Recognizing a mixed nonpolar and charged surface on a MarR regulator

A protein surface that mixes hydrocarbon with charge poses a double problem: a partner must cover the nonpolar groups while leaving each charge either solvated or suitably paired. The target here, a DNA-binding MarR family transcriptional regulator from Alphaproteobacteria, presented such a surface to an 83-residue minibinder. All structures were computer models, and each effect on binding was predicted from them rather than measured.

Target sequence: MPAELRPSQALRLWHDVTLDLVRDTEHDLSARQMAVLLTIYLDLPPHTVRGLAEKLGVTKPAITRALDTMGRLGLVSRHRDPADRRNVVIQRTLAGALAVERLGDIVIARHRELPL

Starting binder: SIVYSPEIKKEAEELEKILRKYKPDVSEEDAEFFRENAKEALYYIKEKKDKELGIKVTNRIKLMFGQDAEEVYKKLMKQIEEI

Here is the predicted structure of the unmutated complex.
Amino acid sequence: MPAELRPSQALRLWHDVTLDLVRDTEHDLSARQMAVLLTIYLDLPPHTVRGLAEKLGVTKPAITRALDTMGRLGLVSRHRDPADRRNVVIQRTLAGALAVERLGDIVIARHRELPL
Amino acid sequence: SIVYSPEIKKEAEELEKILRKYKPDVSEEDAEFFRENAKEALYYIKEKKDKELGIKVTNRIKLMFGQDAEEVYKKLMKQIEEI
């Protein structure tokens, strides 16, 4: 079992990670956008607007807006399903994989530096 | 840039064959990404004996390819355990 964080350590970790996200990442993603991004890269495909909306508990237009932003940033790509052109499937990109890797790196680094 | 040994190059080709078993329609751009990172992972595992960097690059492959890279991921992680 991983060691448990005390409440003060959890807040310090979150504080330090969010400061690094502001300072060190190219994109100031909202919490919703980051949740969508991480879901695409950590959960099993296929990823669709409907599936993401259900999983995150938000509307389909809200998912579409998040995907529009992340698509412009190169963090995801979107394709219409040839079998059903109303169905938009989201795919990973090289830039998105590297961006998610960097998010993980930030958490690891700040976890290593947590005071007692 | 790093010049990889013939053994690393050959093993990376075998790993790509495994990936293509699960993702036969992989684009050339994605396949090149795979080959370069497979060689890098093997370099850290076999030549540098660096568990941390070996794990990092192995995980990068998994982030991009997901379940299609599961067998590759498991093979690399097994070698890392043997360091």

The binder's third helix made most of the starting contacts. Its Glu52 formed a salt bridge with target Arg112, Lys56 with target Glu101 and Asp105, and Arg60 with Glu101. Further along, binder Leu63 lay against target Val100 and Glu101, and binder Met64 against target Arg92, Thr93, Leu94 and Ala97. Glu29 and Phe33 of the binder's second helix covered target Leu94, while Gln67 of the fourth reached target Leu44. Each step made one edit to the best design so far, the incumbent, and was judged against it.

The first edit, leucine 63 to isoleucine, scored about level with the starting design and was not kept. Leucine had made a backbone hydrogen bond to target Arg92. Isoleucine lost it, but retained Val100 and Glu101 and added packing against target Tyr41 and Ala97, so loss and gain may have cancelled.

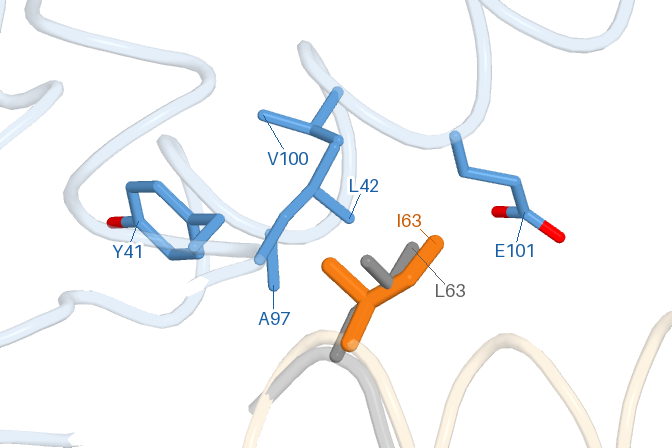
Leucine 63 to isoleucine, with the old side chain gray, the new one orange, and target residues, including Tyr41, Ala97, Val100 and Glu101, blue. Dashes in these pictures mark polar contacts in a single prediction; the text counts only contacts that most of the models share.

Glutamine 67 to leucine also made little predicted difference. Leucine extended the contact from target Leu44 to Pro45 in the same loop, and binder Lys62 gained a backbone hydrogen bond to target Arg92, yet the incumbent stood.

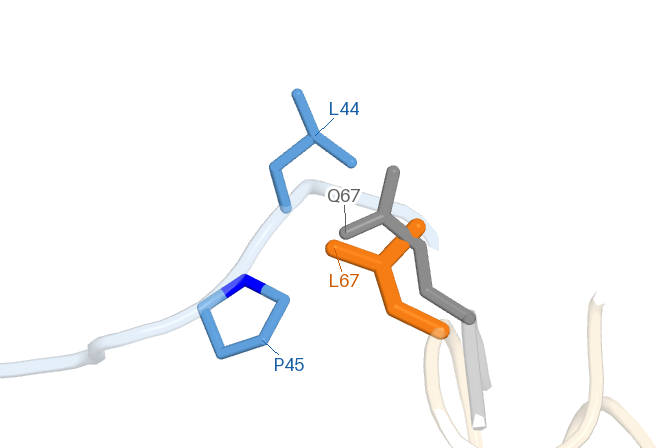
Glutamine 67 to leucine, beside target Leu44 and Pro45.

Changing glutamate 52 to arginine scored on a par with the incumbent, which was retained. The salt bridge to target Arg112 gave way to a close approach of like charges. Tolerance of this reversal suggested that the pair contributed little, as is common when water screens the charges.

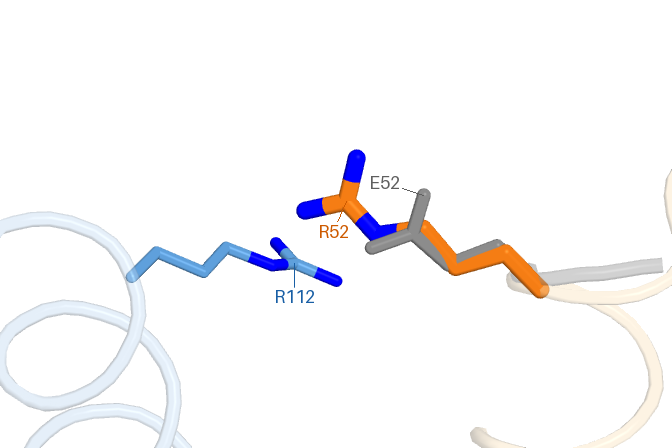
Glutamate 52 to arginine, near target Arg112.

Leucine 63 to glutamate was predicted to destabilize the complex severely. The variant could not be placed reliably on the target, so its contacts were unknown. A likely cause was the cost of stripping water from a carboxylate where leucine had rested against target Val100 and the already negative Glu101.

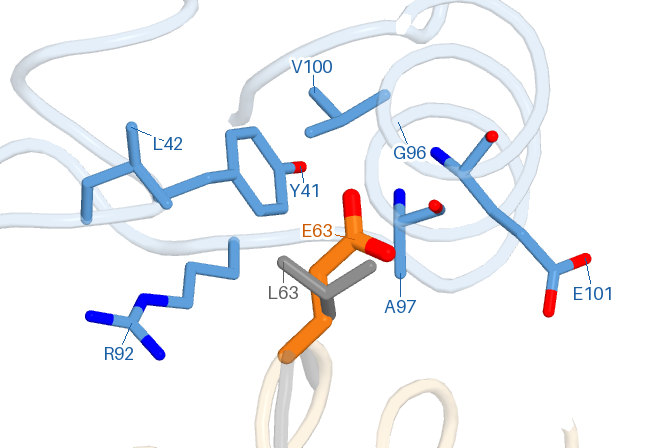
Leucine 63 to glutamate, laid onto the earlier design's pose among target Tyr41, Arg92, Ala97, Val100 and Glu101.

In the next step, phenylalanine 65 to glutamate scored far below the incumbent and left the binding arrangement uncertain. This third-helix residue had only grazed target Arg92, too little to explain the result. The ring may instead have supported the binder's own fold.

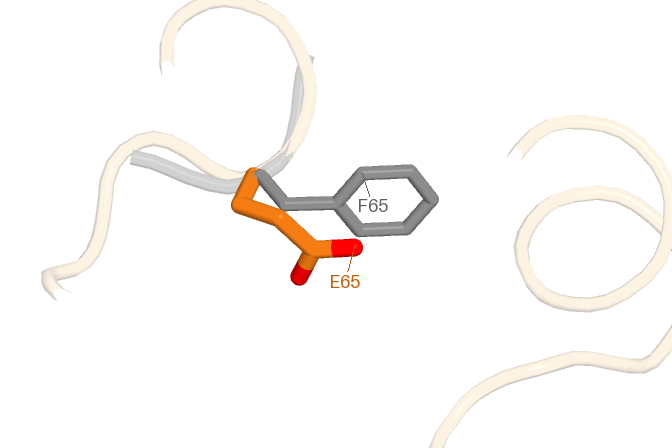
Phenylalanine 65 to glutamate, with no target residue close enough to draw.

Glutamine 67 to serine was predicted to leave stability essentially unchanged and was set aside. The short side chain only brushed target Leu44 and Pro45, while binder Lys62 again gained a backbone hydrogen bond to target Arg92. With both leucine and serine tolerated, packing on this loop appeared dispensable.

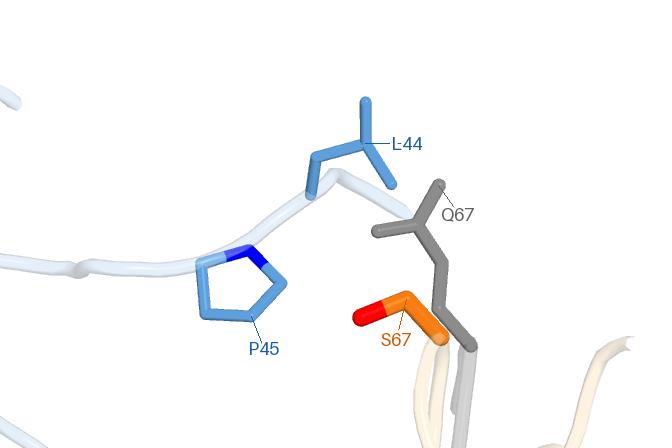
Glutamine 67 to serine, beside target Leu44 and Pro45.

Lysine 62 to glutamine scored much like the incumbent and did not replace it. On the third helix, a glancing contact with target Arg92 became a backbone hydrogen bond, a feature that once more came without a clear advantage.

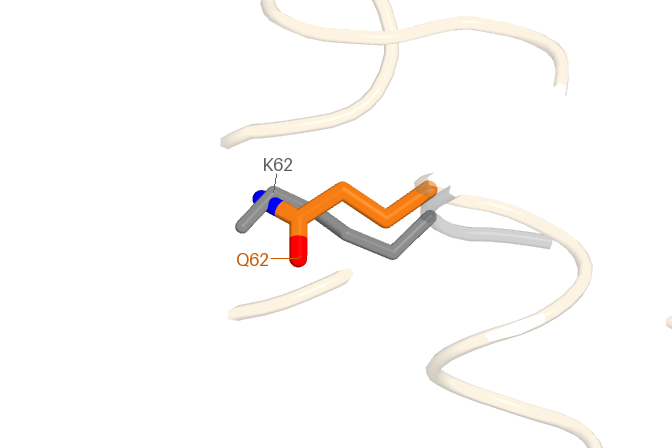
Lysine 62 to glutamine, with no target residue within drawing distance.

Arginine 60 to lysine scored far below the incumbent, and no dependable pose emerged. Arginine had packed against target Leu98 and Glu101 while forming its salt bridge with the latter. Since lysine preserved the charge, the position probably relied on arginine's longer reach or its flat, hydrogen-bonding guanidinium group.

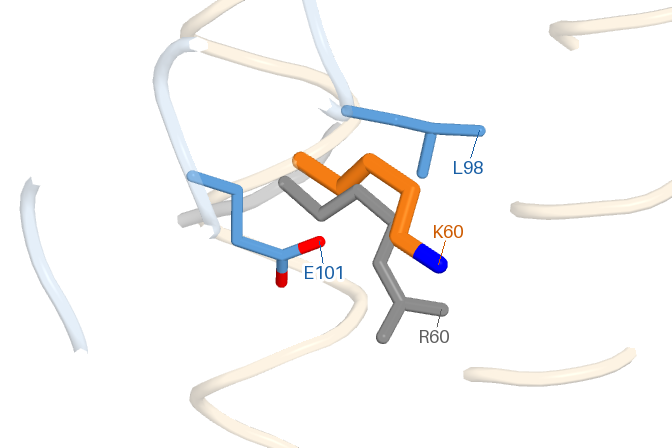
Arginine 60 to lysine, with target Leu98 and Glu101.

Aspartate 30 to glutamate was predicted to stabilize the complex, and the variant became the incumbent. On the second helix, aspartate had lightly touched target Leu94, and glutamate made no consistent target contact in this model, so the contacts did not explain the gain. Glutamate's greater preference for helices may have steadied this part of the binder.

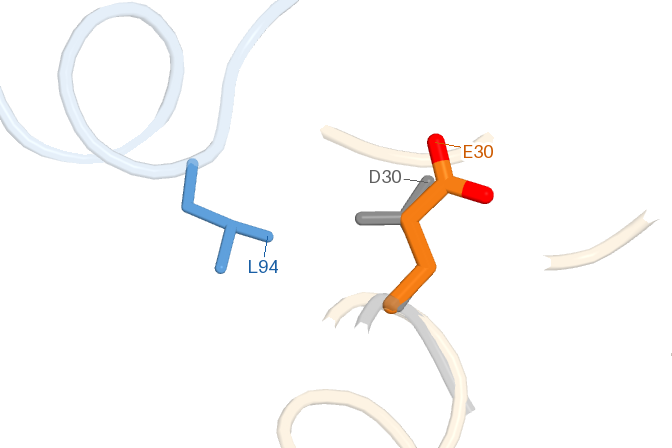
Aspartate 30 to glutamate, near target Leu94.

With Glu30 carried forward, arginine 60 to aspartate was predicted to destabilize the complex greatly. No trustworthy pose remained. A short acid would presumably forfeit the packing against target Leu98 and repel Glu101, arginine's former partner.

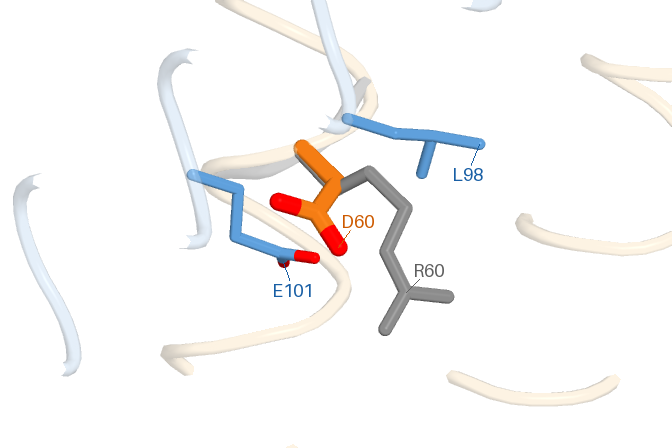
Arginine 60 to aspartate, laid onto the earlier design's pose beside target Leu98 and Glu101.

Leucine 63 to aspartate scored far below the incumbent, again without a well-defined pose. Both acids had now failed where isoleucine was tolerated, supporting the inference that the surface at target Val100 and Glu101 suited a nonpolar partner.

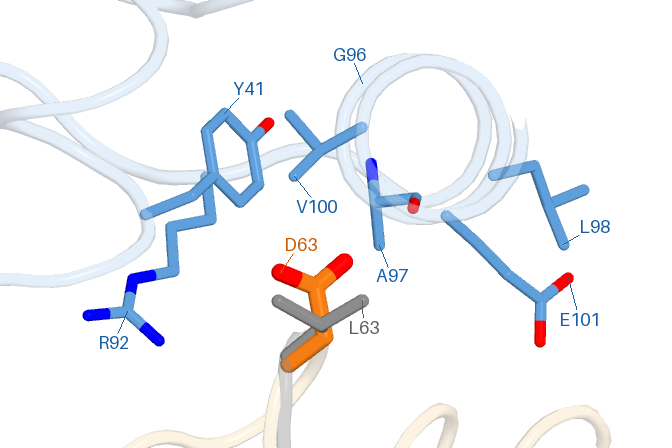
Leucine 63 to aspartate, laid onto the earlier design's pose among target Tyr41, Arg92, Ala97, Val100 and Glu101.

Methionine 64 to alanine scored above the incumbent and took its place. Methionine had lain against target Thr93, Leu94 and Ala97, whereas alanine only skimmed Arg92, Leu94 and Ala97. Binder Leu63, however, gained packing against Ala97. Removing a long, flexible side chain may have let its neighbor seat more closely, and alanine also favors helices.

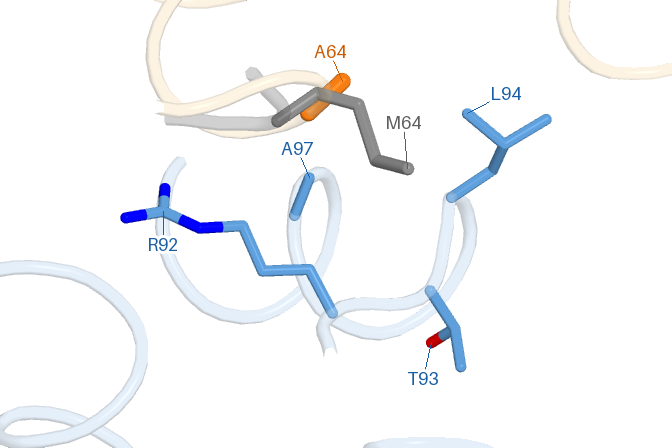
Methionine 64 to alanine, facing target Arg92, Thr93, Leu94 and Ala97.

On the design bearing Glu30 and Ala64, leucine 53 to lysine was predicted to be roughly neutral and was not adopted. Neither side chain held a lasting contact with the target, consistent with a minor role for this third-helix position.

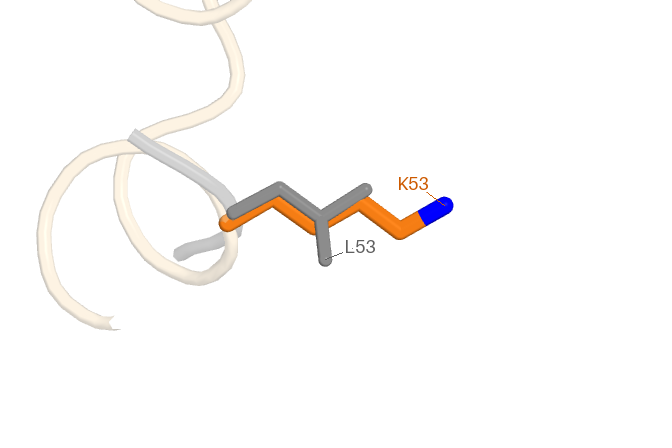
Leucine 53 to lysine, with no target residue near enough to show.

Arginine 60 to asparagine scored far below the incumbent, and its placement was unresolved. A short, neutral amide could not form the salt bridge to target Glu101 and probably fell short of Leu98. Together with lysine and aspartate, it pointed to a need for arginine's shape and charge in combination.

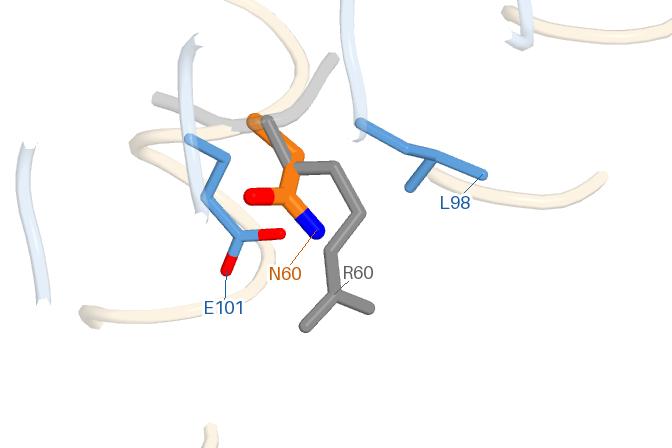
Arginine 60 to asparagine, with target Leu98 and Glu101.

Lysine 62 to aspartate scored about even, leaving the incumbent in place. As with glutamine, a faint contact with target Arg92 became a backbone hydrogen bond. Positive, neutral and negative residues had all fared alike, suggesting that side-chain charge mattered little here.

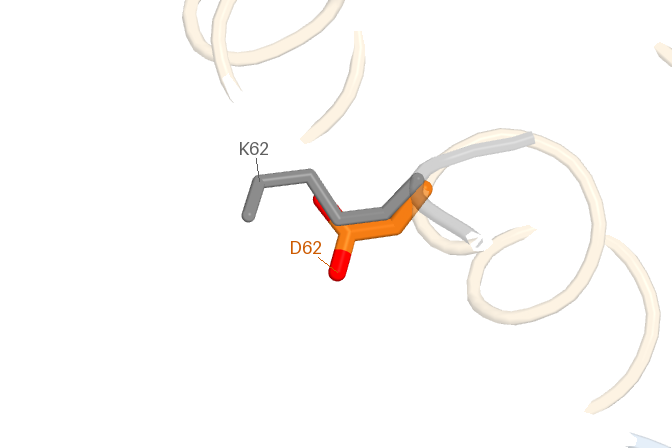
Lysine 62 to aspartate, with no target residue close enough to appear.

Glutamate 29 to lysine was predicted neither to stabilize nor to destabilize the complex appreciably, and was not kept. Both residues rested against target Leu94, probably through their methylene groups, which would make the terminal charge incidental.

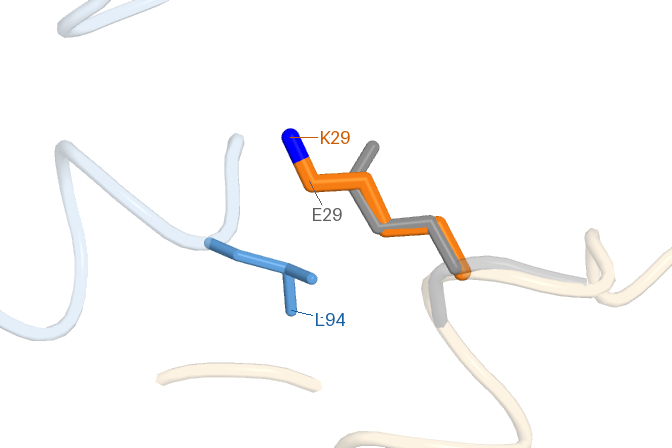
Glutamate 29 to lysine, beside target Leu94.

Glutamate 30 to leucine scored below the incumbent. In the incumbent's model, glutamate now packed against target Leu94, and leucine did the same, so the contacts offered no explanation. The position may have been exposed enough to prefer a polar tip.

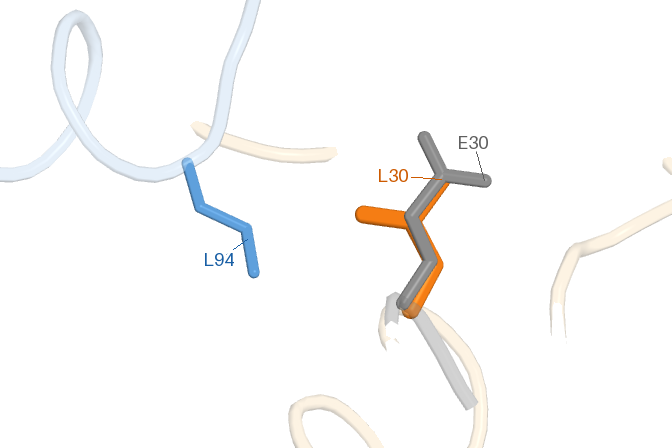
Glutamate 30 to leucine, beside target Leu94.

The best design therefore carried two edits, aspartate 30 to glutamate and methionine 64 to alanine. It scored far above the starting binder, and its interface was predicted with confidence.

Final binder: SIVYSPEIKKEAEELEKILRKYKPDVSEEEAEFFRENAKEALYYIKEKKDKELGIKVTNRIKLAFGQDAEEVYKKLMKQIEEI

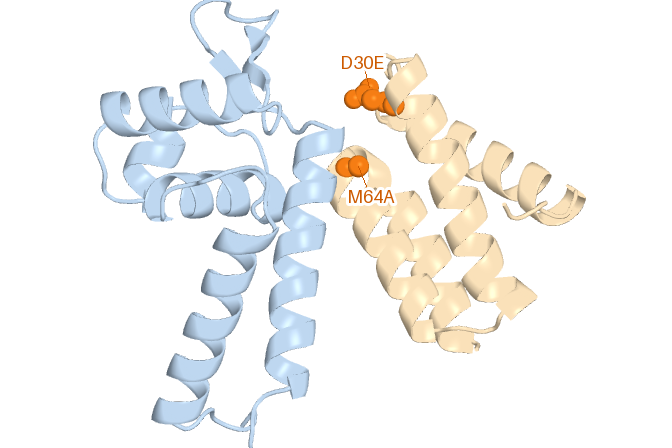
The final complex, with the target pale blue, the binder pale orange, and the changed side chains, Glu30 and Ala64, as orange spheres.

The predictions favored a binder anchored by Arg60, spanning target Leu98 and Glu101, and by a nonpolar residue at position 63, leucine or isoleucine, against target Ala97, Val100 and Glu101. They preferred small alanine to methionine at binder position 64, and glutamate to aspartate or leucine at 30. Binder Phe33, on target Leu94 and Leu98, and binder Lys56, paired with target Glu101 and Asp105, remained in the interface, but their importance was untested. Binder positions 29, 52, 53, 62 and 67 accepted the substitutions tried. The edits to avoid, by these predictions, were an acid at 63, glutamate in place of Phe65, and replacement of Arg60, even by lysine.